This site on a GNAT family N-acetyltransferase mixes aromatic side chains with charged ones. A binder has to cover the nonpolar rings while giving the neighbouring arginines and carboxylates suitable partners, since burying an unpaired charge is costly. Structures and binding outcomes here are all computed predictions, with nothing measured.

Target sequence: MNLAIRDAKLQDTEFILSGIRDIFRIEKCVFSDRVYRERKKFTKNAIKNKQVRVVIEENKPIGFSWFRISDLTPFGLDYGKWSRKYCWISFVYVVKGYRNQGIGSLLYDDIMKICKKKGIKQIMLDVFTVNKKSTRFHEKIGFKPLLGIFTMRAR

Starting minibinder, 68 residues: MLEALYRQYLRAIDRIGREEGYSPEKVRKKKEELRKAKERLKEDYPKGLSSPRARNETYDAFQSVIDD

The two are predicted to dock like this:
Amino acid sequence: MNLAIRDAKLQDTEFILSGIRDIFRIEKCVFSDRVYRERKKFTKNAIKNKQVRVVIEENKPIGFSWFRISDLTPFGLDYGKWSRKYCWISFVYVVKGYRNQGIGSLLYDDIMKICKKKGIKQIMLDVFTVNKKSTRFHEKIGFKPLLGIFTMRAR
Amino acid sequence: MLEALYRQYLRAIDRIGREEGYSPEKVRKKKEELRKAKERLKEDYPKGLSSPRARNETYDAFQSVIDD
Repeated sequence: MNLAIRDAKLQDTEFILSGIRDIFRIEKCVFSDRVYRERKKFTKNAIKNKQVRVVIEENKPIGFSWFRISDLTPFGLDYGKWSRKYCWISFVYVVKGYRNQGIGSLLYDDIMKICKKKGIKQIMLDVFTVNKKSTRFHEKIGFKPLLGIFTMRAR
Repeated sequence: MLEALYRQYLRAIDRIGREEGYSPEKVRKKKEELRKAKERLKEDYPKGLSSPRARNETYDAFQSVIDD
């Protein structure tokens, strides 16, 4: 398998949107015409700001990552053990049929290399712990929980 | 949390406006776009930012105002 990763170009806009639509479908979220138009605008802005990377196989895009460098306190929290500047990941997506072949890990490795080059020492994302497949995958590649909300039944 | 994030981005617009030399009109326009984005997010997520999807959609929407 001969793969390359590059910055997204405006020509990749519809591919990225199709991946986001697929993510919304999996998560049972509505992807209305208004959401499509908003996401298209967000996608073009993100591409312009070099926040989207695309993985290519034989001139065909098969996945993407979307991330940014942030200096805003996560979730508005004033206290925590995080870097003043950090990388926030919004999406890592691989087309159905190419999953479970290490391509997601390649996209995370690409993000890590970019962060290292920029002196960014911390990478963050958001997942509910009830999503065990996603949690297990992210822990395997090196993510550790940062915040938690615990619950029990009052019985 | 939507309001807390919104206030953070209002401050970010002011900071970036000073750093980049935005006109007062450009600052006002970006804040109005941020307000509109917040209202759309309230419609889309009436239970607030209770899921990773809702939170990421908020971050992407607010960041897009900054980046535009």

The binder has three helices. Helix 1 meets the target loop from Asp71 to Phe75, helix 2 faces target Arg34 and Glu38, and helix 3 lies across the target's helices and strands. Each trial modifies the baseline, the best design so far. Residues belong to the binder unless marked as the target's.

## Trial 1: position 57

With p.Glu57Phe, the design is far less likely to bind, by the model. In helix 3, Glu57 touches target Phe24 and forms a salt bridge with target Arg39. Phenylalanine rests against target Val35, Arg39 and Phe42, but this packing probably cannot replace the charge pair.

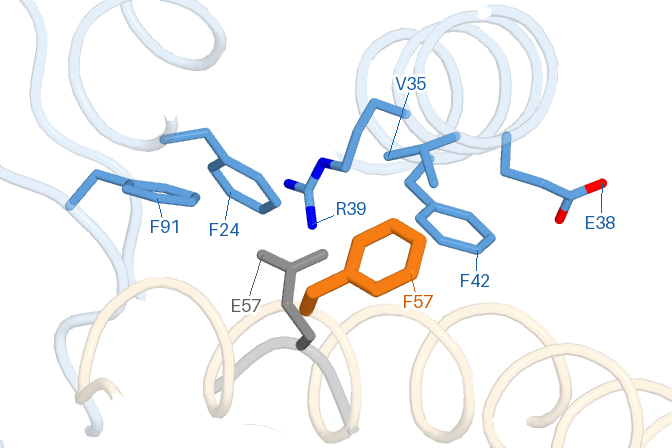
Substitution p.Glu57Phe, with the old side chain gray, the new one orange, and target residues including Phe24, Arg39 and Phe42 blue. Here and below, any dashes link polar atoms that lie close in one sampled model; the text goes by what most predictions agree on, which may be fewer bonds.

## Trial 2: positions 1, 57 and 59

The combination p.Met1Tyr + p.Glu57Asp + p.Tyr59Asn is far inferior by the score. The N-terminal residue shifts from target Phe75 to Leu77, and Asp57 keeps the salt bridge. In helix 3, Asn59 loses most of tyrosine's contact with target Arg68, Phe75 and Trp88, a plausible cause that this trial does not isolate.

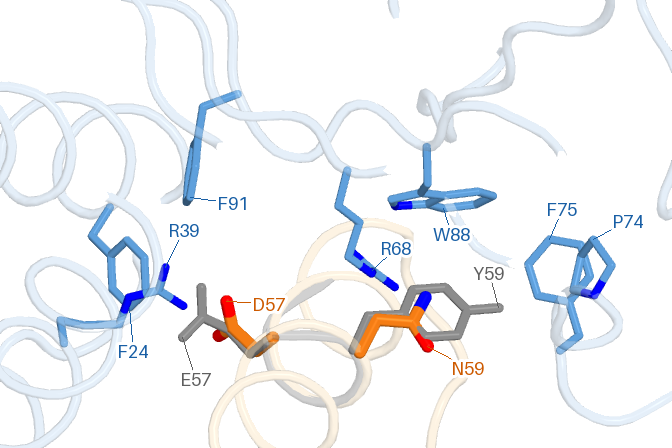
Substitutions p.Tyr59Asn + p.Glu57Asp, with target Arg39, Arg68, Phe75 and Trp88.

## Trial 3: positions 55, 61 and 67

By the model, p.Arg55Lys + p.Ala61Leu + p.Asp67Asn makes binding much less likely. Along the baseline's helix 3, Arg55 pairs with target Asp126, Ala61 touches target Phe42, and Asp67 hydrogen-bonds to target Gln51. The variant cannot be placed reliably on the target, so its contacts offer no explanation.

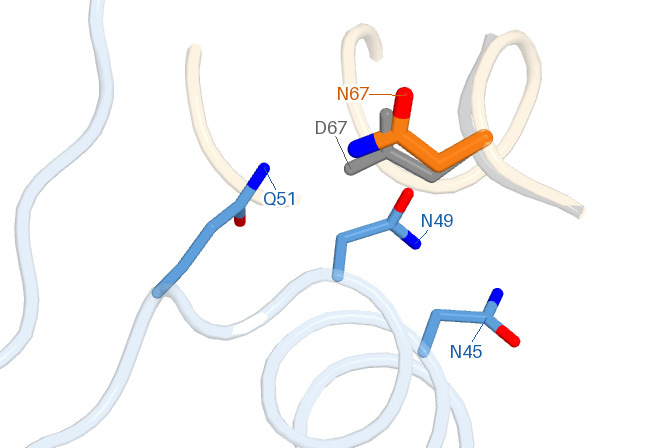
Substitution p.Asp67Asn, overlaid on the baseline's pose beside target Asn45, Asn49 and Gln51.

## Trial 4: positions 53 and 57

The score rates p.Arg53Lys + p.Glu57Met as far inferior. Early in helix 3, Arg53 pairs with target Glu27, whereas lysine only lies against target Ile23, Glu27 and Phe91. Met57 touches target Arg39 without balancing its charge. The lost salt bridges may outweigh new polar contacts elsewhere.

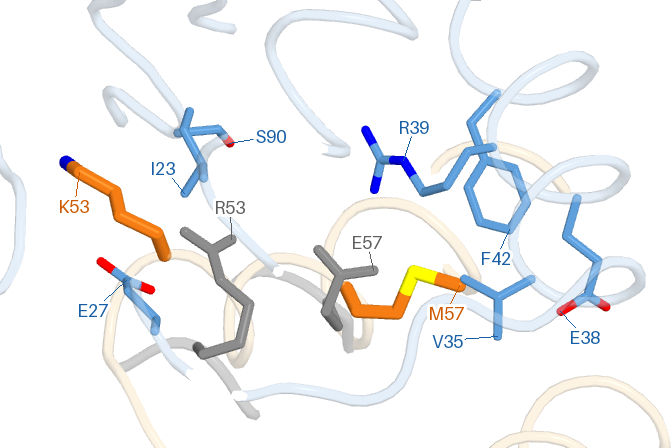
Substitutions p.Arg53Lys + p.Glu57Met, with target Ile23, Glu27, Arg39 and Phe42.

## Trial 5: positions 12, 55 and 60

A design carrying p.Ala12Gly + p.Arg55Gln + p.Asp60Glu is much less likely to bind, by the model. Gly12 in helix 1 scarcely reaches target Leu72, and Gln55 gives up target Phe75 and the salt bridge to target Asp126. The longer acid at helix 3 position 60 switches from target Arg39 to Arg68. Any of these could contribute.

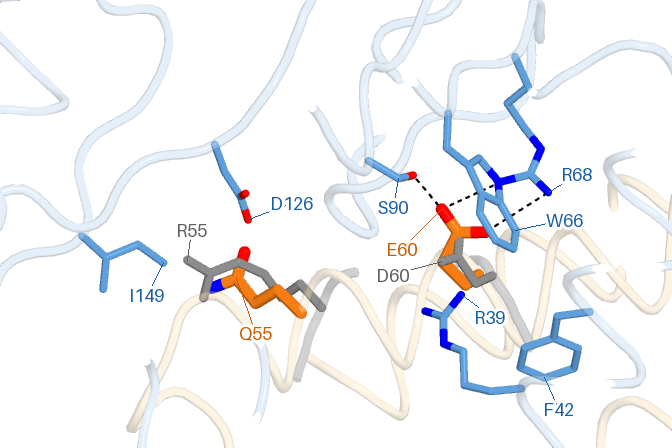
Substitutions p.Asp60Glu + p.Arg55Gln, with target Arg39, Trp66, Arg68 and Asp126.

## Trial 6: position 64

Alone, p.Ser64Gly is inferior by the score. Late in helix 3, Ser64 touches target Phe42 and hydrogen-bonds to target Asn45, which glycine only grazes. The position seems to need a side chain, and glycine may also loosen the helix.

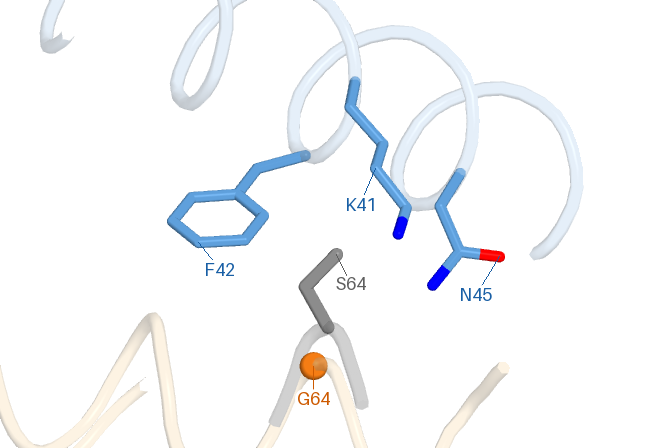
Substitution p.Ser64Gly, facing target Lys41, Phe42 and Asn45.

## Trial 7: position 56

After p.Asn56Leu, binding is far less likely, by the model. Asn56 in helix 3 hydrogen-bonds to target Trp88. Leucine, similar in size, sits against target Ser90 and Phe91 without that bond, suggesting that these strands prefer a polar partner.

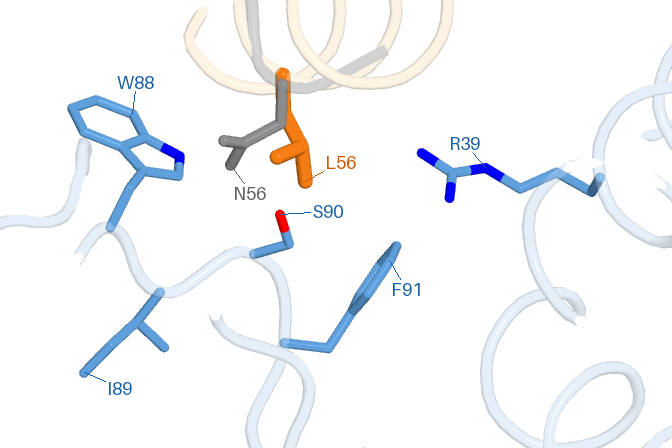
Substitution p.Asn56Leu, beside target Trp88, Ser90 and Phe91.

## Trial 8: positions 56 and 60

The pair p.Asn56Asp + p.Asp60Glu proves far inferior by the score. Asp56 lacks asparagine's amide donor and bonds to target Ser90 instead of Trp88. As in trial 5, Glu60 trades target Arg39 for Arg68, and Pro52 leaves target Asp126 and Val127. The recurrence hints that the longer acid shifts helix 3.

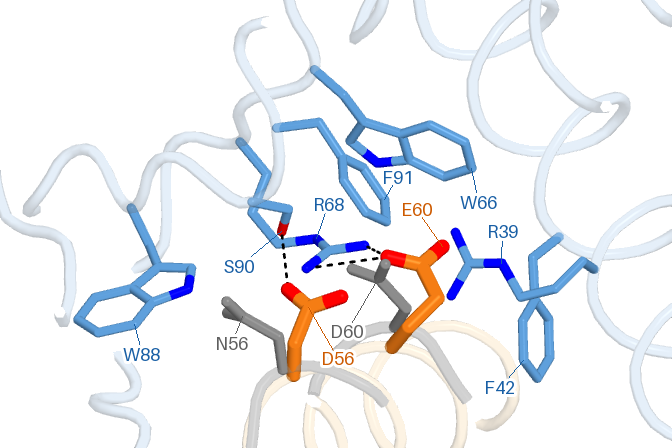
Substitutions p.Asp60Glu + p.Asn56Asp, with target Trp66, Arg68, Trp88 and Ser90.

## Trial 9: positions 57 and 67

The model finds p.Glu57Gln + p.Asp67Asn much less likely to bind. Gln57 reduces the salt bridge with target Arg39 to a hydrogen bond, while Asn67 keeps its partners and adds target Asn45. The missing charge at 57 is the likelier cause, though it is not isolated.

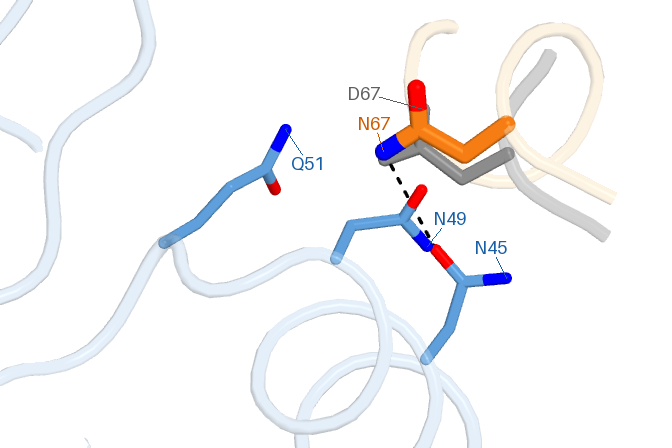
Substitution p.Asp67Asn, near target Asn45, Asn49 and Gln51.

## Trial 10: position 40

With p.Arg40His, the design is more likely to bind, by the model, and becomes the baseline. Arg40 in helix 2 pairs with target Glu38 but sits near the positive target Arg34. Histidine touches both and hydrogen-bonds to the glutamate, probably easing repulsion. Salt bridges also appear from Glu43 to target Arg34 and from Asp60 to target Arg68.

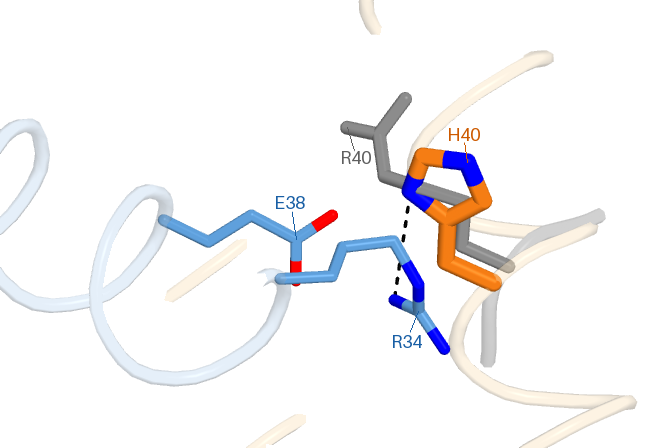
Substitution p.Arg40His, with target Arg34 and Glu38.

## Trial 11: positions 59, 64 and 67

Together, p.Tyr59Leu + p.Ser64Tyr + p.Asp67Thr are superior by the score, and all carry forward. Leu59 keeps target Trp88 and exchanges target Arg68 for Phe75. Tyr64 loses serine's hydrogen bonds but spreads over target Lys41, Phe42 and Asn45. Thr67 bonds to target Asn45 instead of Gln51. Better nonpolar coverage may explain the gain, but no single substitution can be credited.

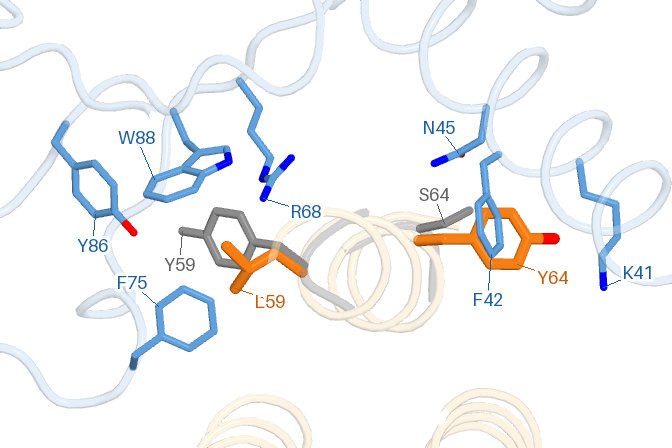
Substitutions p.Tyr59Leu + p.Ser64Tyr, with target Lys41, Phe42, Phe75 and Trp88.

## Trial 12: positions 15 and 56

By the score, p.Arg15Asn + p.Asn56Ser is inferior. Helix 1 loses its salt bridge from Arg15 to target Asp71. Serine appears too short to keep the hydrogen bonds that Asn56 makes to target Trp88 and the target's Ser90 backbone. Either loss could matter.

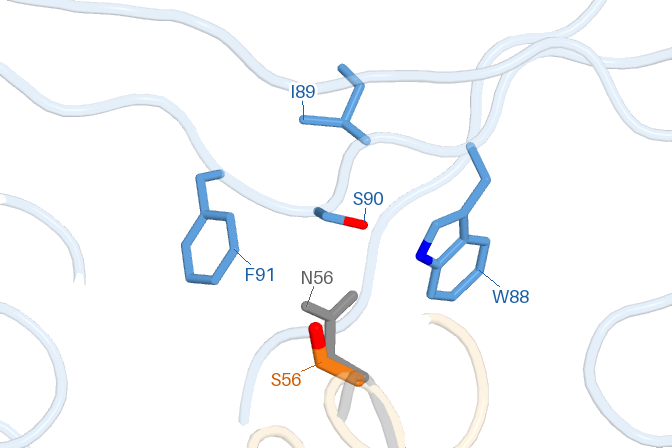
Substitution p.Asn56Ser, beside target Trp88, Ile89, Ser90 and Phe91.

## Trial 13: positions 49 and 64

The variant p.Leu49Glu + p.Tyr64Leu is less likely to bind, by the model. Loop position 49 loses its faint contact with target Phe75, and Leu59 leaves that ring too. Leu64 keeps tyrosine's partners but may cover them less fully.

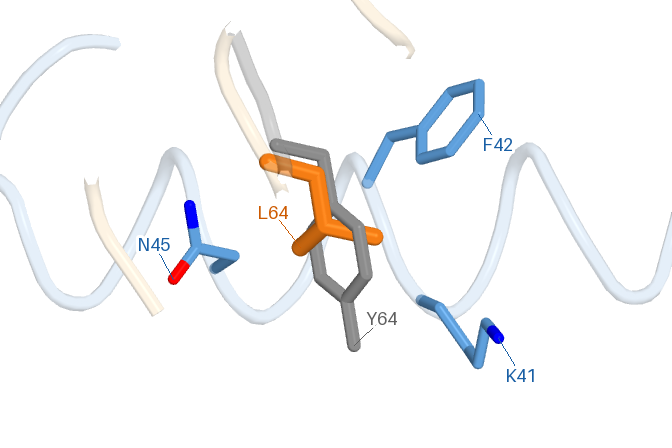
Substitution p.Tyr64Leu, against target Lys41, Phe42 and Asn45.

## Trial 14: positions 8 and 63

With p.Gln8Arg + p.Gln63Asp, the score is essentially unchanged, and the baseline stays. In helix 1, Arg8 loses glutamine's contact with target Leu72 and its hydrogen bond to the target's Thr73 backbone. In helix 3, Asp63 adds a salt bridge to target Arg68. The effects may cancel, or both may be small.

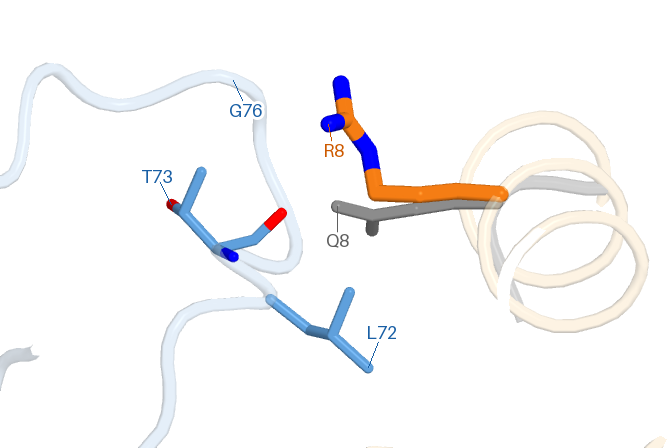
Substitution p.Gln8Arg, near target Leu72, Thr73 and Gly76.

## Trial 15: positions 57 and 64

Combining p.Glu57Leu + p.Tyr64Trp gives a far inferior design by the score. Trp64 meets the same target residues as tyrosine, while Leu57 keeps target Phe24 but abandons target Arg39. The lost salt bridge is again suspect, although tryptophan's bulk could contribute.

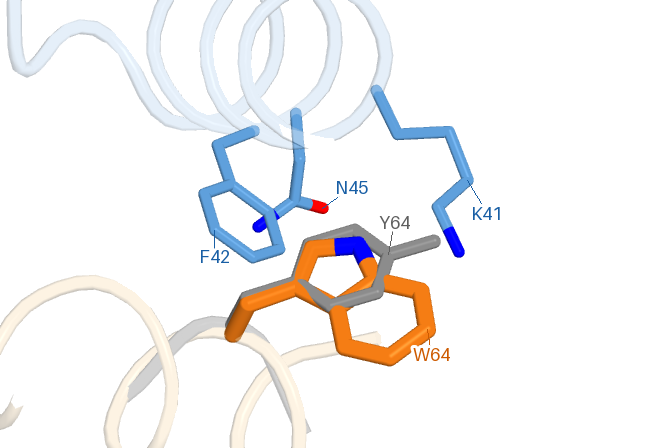
Substitution p.Tyr64Trp, with target Lys41, Phe42 and Asn45.

## Trial 16: position 63

On its own, p.Gln63Asp leaves binding about as likely, by the model, and is not kept. Glutamine already touches target Arg68, and aspartate's added salt bridge brings no evident benefit, perhaps because Asp60 already pairs with that arginine. This suggests that p.Gln8Arg also has little effect.

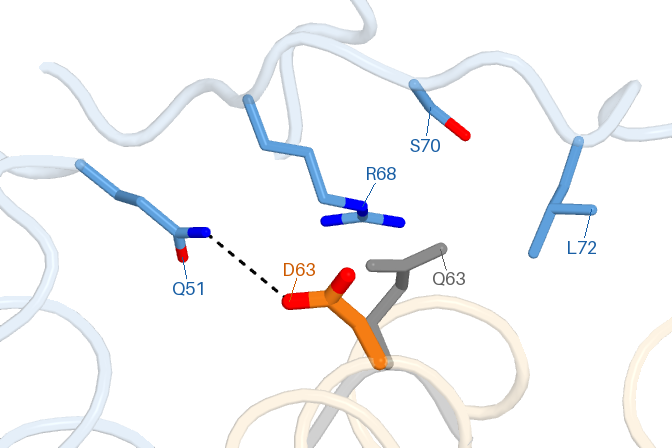
Substitution p.Gln63Asp, among target Gln51, Arg68, Ser70 and Leu72.

## Trial 17: positions 7 and 58

The design with p.Arg7Glu + p.Thr58Ala is superior by the score and becomes the baseline. Neither position 7 in helix 1 nor 58 in helix 3 contacts the target consistently, before or after. His40 gains a hydrogen bond to target Arg34, but the contacts do not clearly explain the result. Alanine's preference for helices might help indirectly.

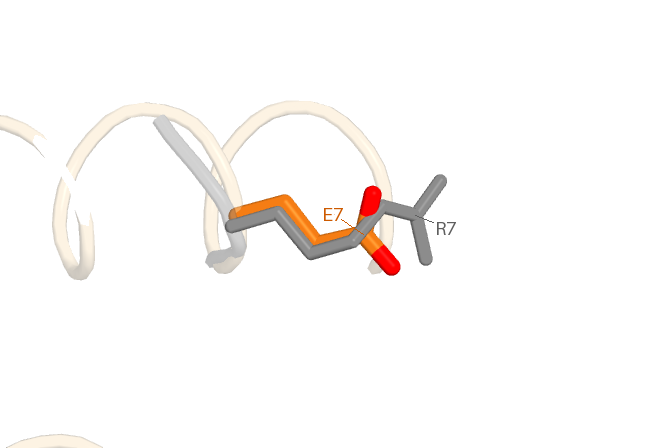
Substitution p.Arg7Glu, with no target residue near enough to draw.

## The resulting design

The best design comes from trial 17 and carries p.Arg7Glu + p.Arg40His + p.Thr58Ala + p.Tyr59Leu + p.Ser64Tyr + p.Asp67Thr. By the model, it is far more likely to bind than the start, and its interface is predicted with confidence.

Final sequence: MLEALYEQYLRAIDRIGREEGYSPEKVRKKKEELRKAKEHLKEDYPKGLSSPRARNEALDAFQYVITD

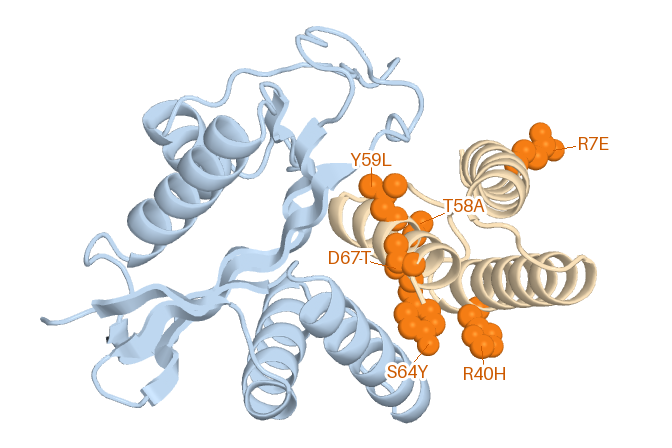
The whole final complex, with the target pale blue, the binder pale orange, and side chains that differ from the start as orange spheres.

## What the target wants

The predictions favor an interface carried by helix 3, with a polar centre. That means glutamate at 57 for target Arg39, asparagine at 56 for target Trp88 and Ser90, and probably the short aspartate at 60 for target Arg39 and Arg68. Arginines at 15, 53 and 55 pair with target Asp71, Glu27 and Asp126, respectively, though they are only tested in combinations.

Around this centre, the favored design places leucine at 59 against target Phe75 and Trp88, tyrosine at 64 over target Phe42, and threonine at 67 beside target Asn45, all adopted as a set. Near target Arg34, position 40 fares better as histidine than as arginine.

The predictions argue against uncharged residues at 57, leucine at 56 and glycine at 64, and less directly against lengthening the acid at 60. They favor added nonpolar coverage where the central salt bridges and hydrogen bonds remain intact.